Designing a minibinder against TEN1

Our target is TEN1, a subunit of the CST complex, which helps maintain telomeres. The site centres on a target helix running through L103, A107, Q111, Y114, F115, R118 and R122. Beside it lie strand residues R25 and M72, the N-terminal stretch around Y8, and a loop from V96 to N100.

Target sequence: MLPSAGVYYFPWEINSSVPEGQTLRTFGRLCCYDLARSEAILTTQHNSAQYQVCVDTEFVEPFQALVGSSYMVLGEAEHREETSSPVVKARILSCVEGMNVALLEQAIQEQRKYFKERQEQRESSTS

We start from a 64-residue binder that meets this site with two helices and a C-terminal loop.

Starting binder: QSLTLKEFMAIYKALFEYLVEYFIKVFGIDDDEEEEEIEEFINEIVFDILVQRFVLNNRDPEDQ

Every structure and binding outcome here is computed, and none is measured. Each step makes three mutations in the best binder so far, the parent, so explanations are inferences and no mutation is tested alone.

Step 1. The combination E17D, F47I and N58M appears detrimental to predicted binding. On helix 2, F47 spans target Y8, A107, I108 and Q111, while the smaller isoleucine reaches only Y8 and Q111, probably underfilling this patch. D17 keeps the glutamate's interactions, and residue 58 trades target L103 for V96. We keep the starting design.

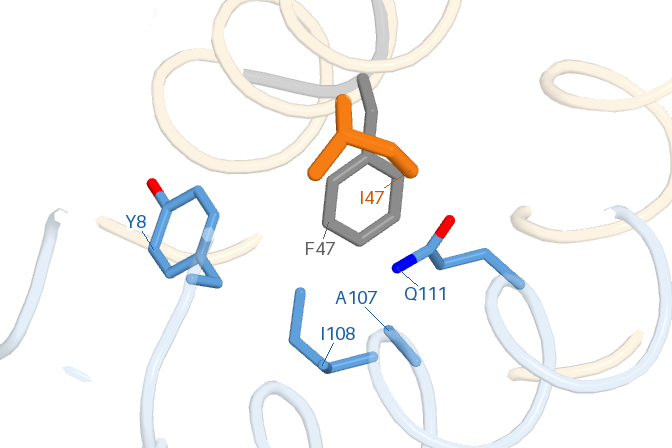
F47I beside target Y8, A107, I108 and Q111, with the old side chain gray, the new one orange and target residues blue. Here and below, any dashes link polar atoms that lie close in one sampled model; the text goes by what most predictions agree on, which may be fewer bonds.

Step 2. With E17L, E34L and I45E, the modelled interface is likely better than the parent's. I45 had no lasting contact, but a glutamate here forms a salt bridge with target R25, a plausible source of the gain. On helix 1, L17 gives up a hydrogen bond to target Y114 and a salt bridge to R118, and residue 34 stays clear of the target. This becomes the parent.

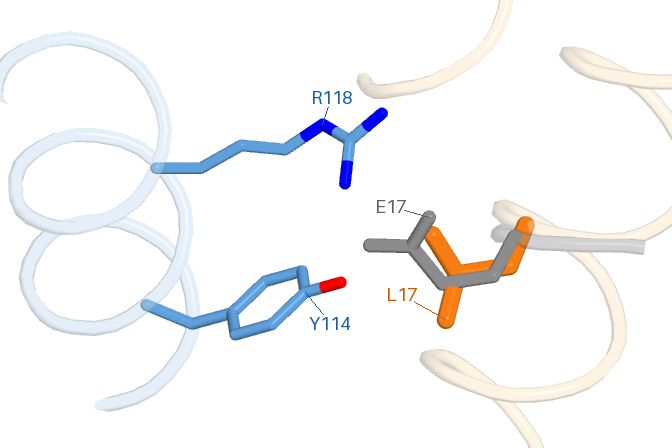
E17L beside target Y114 and R118.

Step 3. Given L17T, E39V and F54I, predicted affinity will probably decrease. Valine 39 still rests against target F115 but cannot replace the glutamate's salt bridges to R118 and R122, the likeliest cost. T17 remains peripheral, and I54 keeps the contact with target L103.

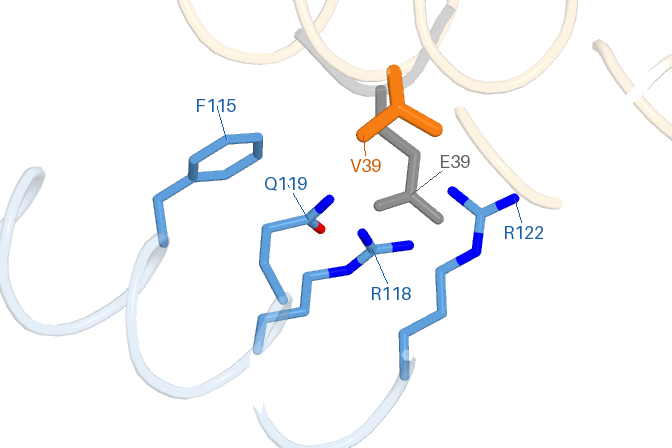
E39V beside target F115, R118 and R122.

Step 4. F8N, E40Q and F54Y appear strongly detrimental to predicted binding. Tyrosine 54 loses the phenylalanine's contact with target L103, and the nearby binder residues V55 and N58 lose backbone hydrogen bonds to target N100. The added hydroxyl may suit this greasy spot poorly. Q40 also loosens from target F115, and residue 8 no longer grazes A107.

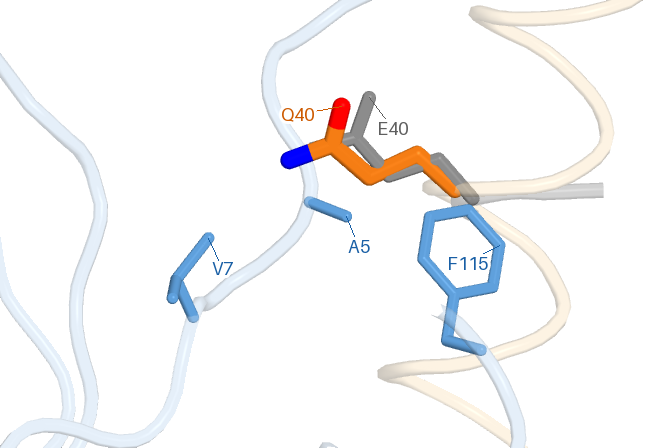
E40Q beside target A5, V7 and F115.

Step 5. With N43Y, Q52L and D60P, the modelled interface is likely worse than the parent's. Tyrosine 43 still engages target Q111 and F115, but binder Y12 loses target Y114 and binder F16 loses F115. Perhaps the large ring crowds helix 1. L52 keeps target M72, and P60 settles against N100.

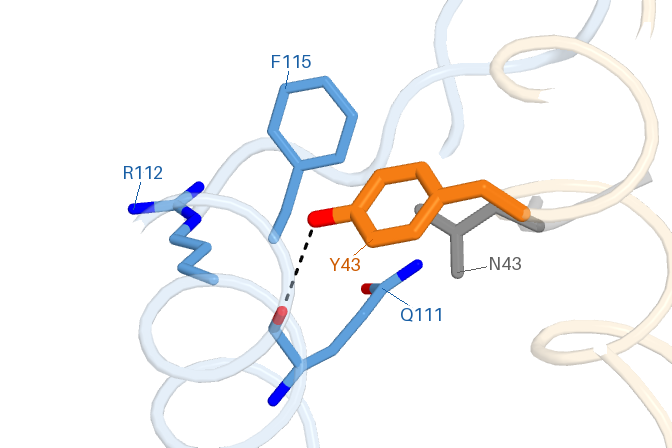
N43Y beside target Q111 and F115.

Step 6. Given Y12I, F41I and D48K, predicted affinity will probably fall sharply. The complex has no reliable arrangement, so we can only consider what is removed: one ring from target Q111 and Y114, another from P3, and an aspartate bonded to Y8 and R25. A lysine beside that arginine could well be repelled.

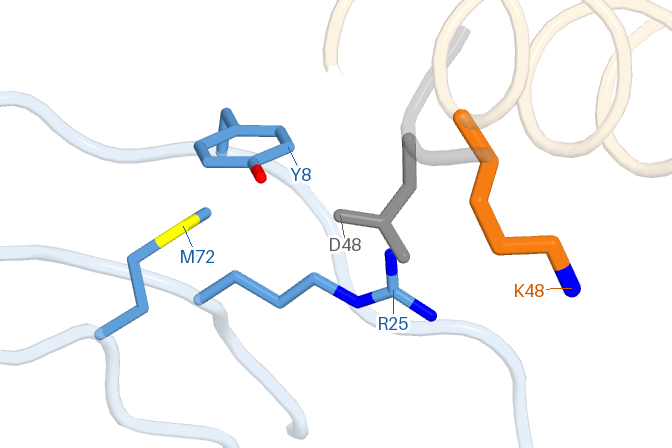
D48K beside target Y8, R25 and M72.

Step 7. F8W, L17G and E39K appear very harmful to predicted binding. Lysine 39 puts positive charge next to target R118 and R122, where glutamate made two salt bridges. G17 loses a faint contact and may destabilize helix 1, while W8, for all its bulk, only brushes target A107.

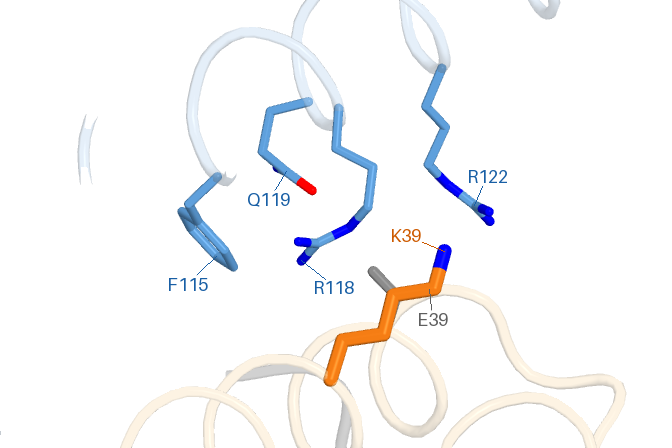
E39K beside target F115, R118 and R122.

Step 8. With D48E, Q52V and D60S, the modelled interface is likely poorer than the parent's. E48 preserves the bonds to target Y8 and R25, V52 keeps M72, and S60 meets N100, so the local contacts offer little explanation. Farther off, binder N43 and E44 both lose hydrogen bonds to target Q111.

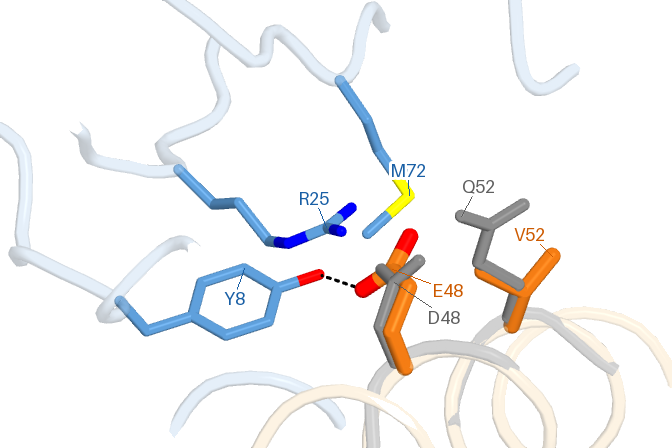
D48E and Q52V beside target Y8, R25 and M72.

Step 9. Given K13N, E35V and N43D, predicted affinity will probably drop substantially. Aspartate 43 gains a salt bridge to target R118 but leaves F115, and V35 forfeits the salt bridge to R122. N13 stays on target Y114, yet binder Y12 and F16 both come off it. The new charge pair seems a poor trade for that aromatic packing.

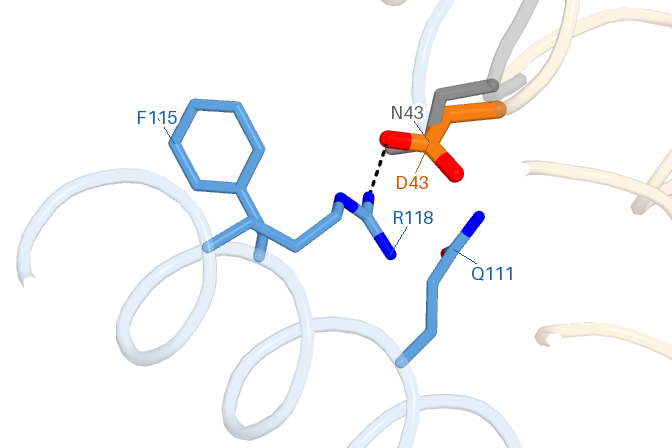
N43D beside target Q111, F115 and R118.

Step 10. K13Q, V51I and L56M appear detrimental to predicted binding. Q13 retains target Y114, I51 retains Y8 and L104, and M56 adds E97 to its contact with V96. These contacts do not account for the decline, although isoleucine may fit less comfortably than valine.

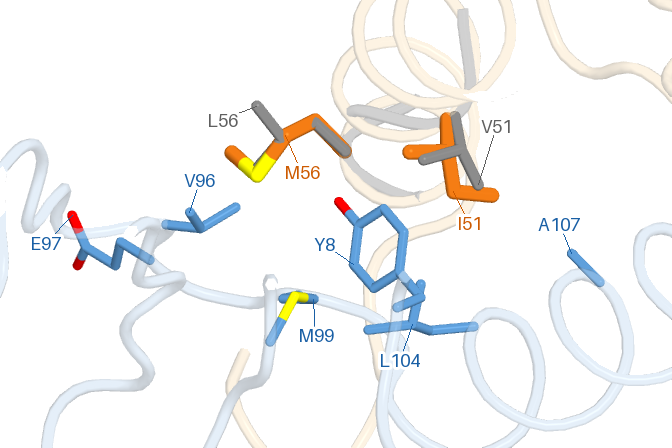
V51I and L56M beside target Y8, V96, E97 and L104.

Step 11. With F16Q, Q52Y and R59L, the modelled interface is likely far worse than the parent's. F16 lies against target Y114, F115 and R118, whereas glutamine keeps only Y114, adding a hydrogen bond to it. Y52 stays on target M72. L59 drifts from target G98 and N100, and its neighbour N58 loses the backbone bond to N100, so the loop may share the blame.

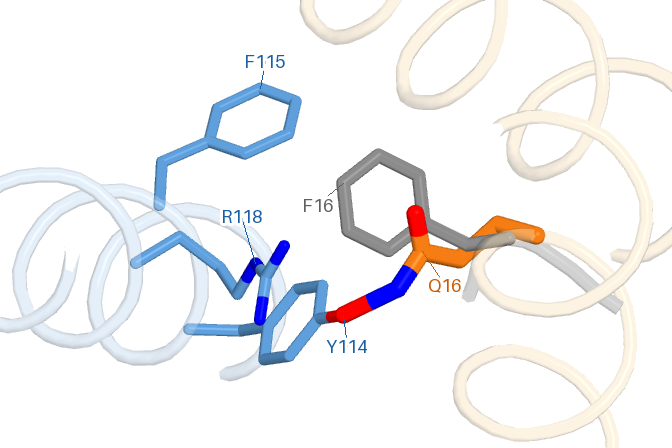
F16Q beside target Y114, F115 and R118.

Step 12. Given F16H, E40D and D48A, predicted affinity will probably increase. D40 keeps target F115 and adds a salt bridge to R122, while binder Y12 gains a hydrogen bond to target Q111. Histidine 16 makes the same contacts glutamine did, so losing the phenylalanine's wider reach need not be costly. A48 still touches target R25 but gives up the salt bridge and the hydrogen bond to Y8, perhaps affordable because binder E45 also pairs with R25. This is our new parent.

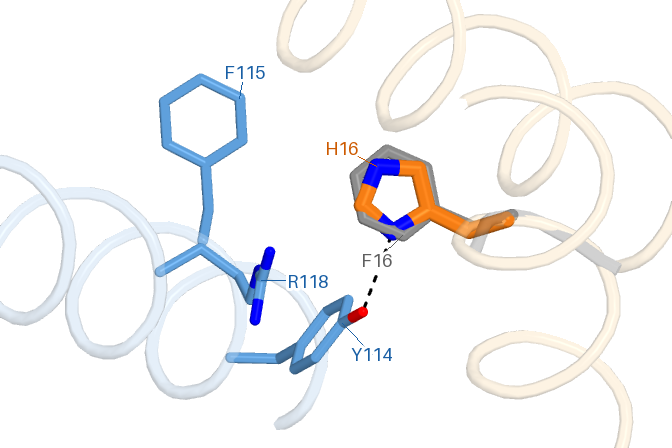
F16H beside target Y114, F115 and R118.

Step 13. I42L, E44N and Q52T appear inconsequential for predicted binding. Residue 42 is off the interface either way. Asparagine 44 loses target V7 but keeps A5, F115 and the hydrogen bond to Q111, which suggests the charge is dispensable here. T52 holds target M72 but not V96. The parent stays.

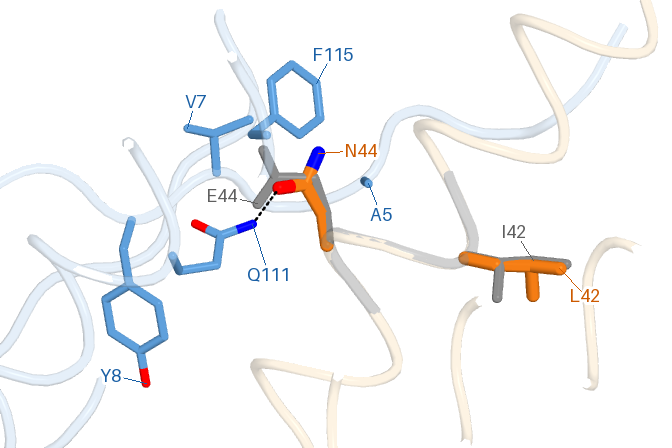
E44N and I42L, with target A5, V7, Q111 and F115.

Step 14. With E39S, N43T and Q52R, the modelled interface is likely worse than the parent's. Serine 39 replaces the salt bridges to target R118 and R122 with hydrogen bonds, presumably weaker ones. T43 bonds to target R118 instead of Q111, and binder Y12 loses its bond to Q111 too. R52 keeps the glutamine's contacts.

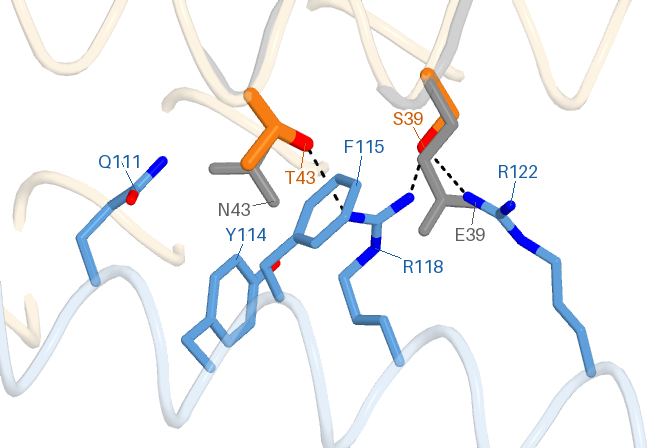
N43T and E39S beside target Q111, F115, R118 and R122.

Step 15. Given L5K, E36Q and D40K, predicted affinity will probably decrease greatly. On helix 1, L5 nestles against target Q106 and A107, while lysine offers only a hydrogen bond to Q106. K40 loses the salt bridge to target R122, and Q36 still touches that arginine but sheds a negative charge. Both changes likely make helix 2 a poorer match for this basic patch.

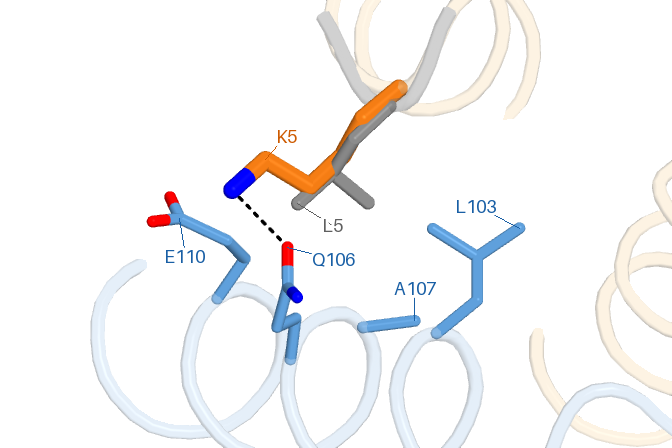
L5K beside target Q106 and A107.

Step 16. L5R, K13Q and D60L appear strongly detrimental to predicted binding. Arginine 5 reaches target Q106 and E110 but, like lysine, leaves A107, which seems to prefer a nonpolar partner. Q13 keeps target Y114, and L60 loses a light touch on G98 and N100.

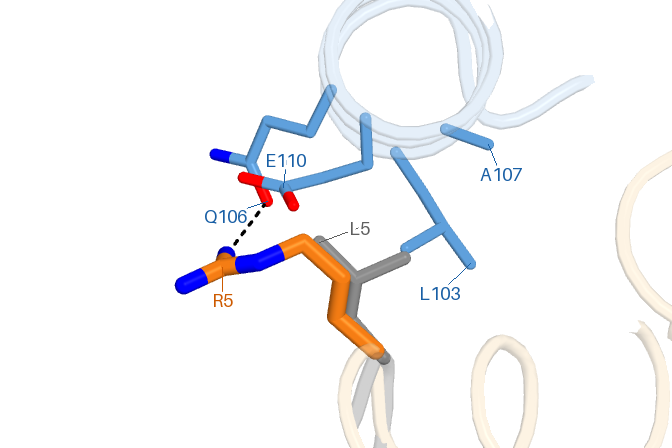
L5R beside target Q106, A107 and E110.

The best design comes from step 12 and carries F16H, E17L, E34L, E40D, I45E and D48A. It is predicted to bind far better than the start, with a confidently modelled interface.

Final binder: QSLTLKEFMAIYKALHLYLVEYFIKVFGIDDDELEEEIEDFINEEVFAILVQRFVLNNRDPEDQ

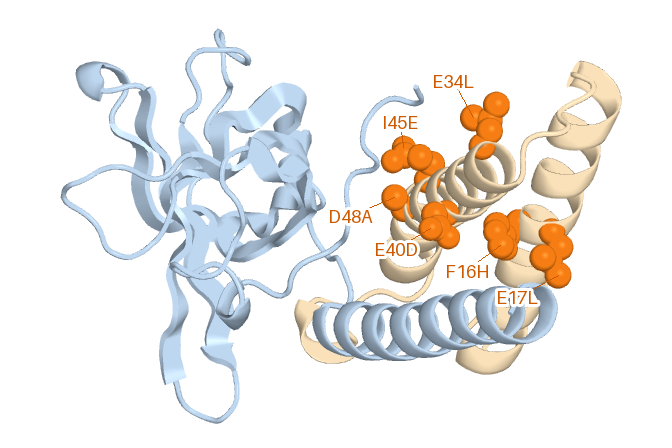
The final complex, with the target pale blue, the binder pale orange and side chains that differ from the start as orange spheres.

So what does TEN1 want? The predictions favor a nonpolar centre: binder F47 and V51 over target Y8 and the nearby helix, F54 and V55 on L103, and L5 on A107. Around target Q111 and Y114, they favor hydrogen-bonding side chains, here Y12, H16, N43 and either glutamate or asparagine at 44. They also favor acids facing the target's arginines, with E39 and D40 toward R118 and R122, and E45 toward R25, alongside which position 48 can be small. The backbone bonds from binder V55 and N58 to target N100 look worth preserving.

The predictions disfavor lysine at binder positions 39, 40 or 48, a positive charge at 5, and shrinking F47. Every replacement tried at 39, 43 or 54 comes in a step that fares worse, though companion mutations may share the responsibility.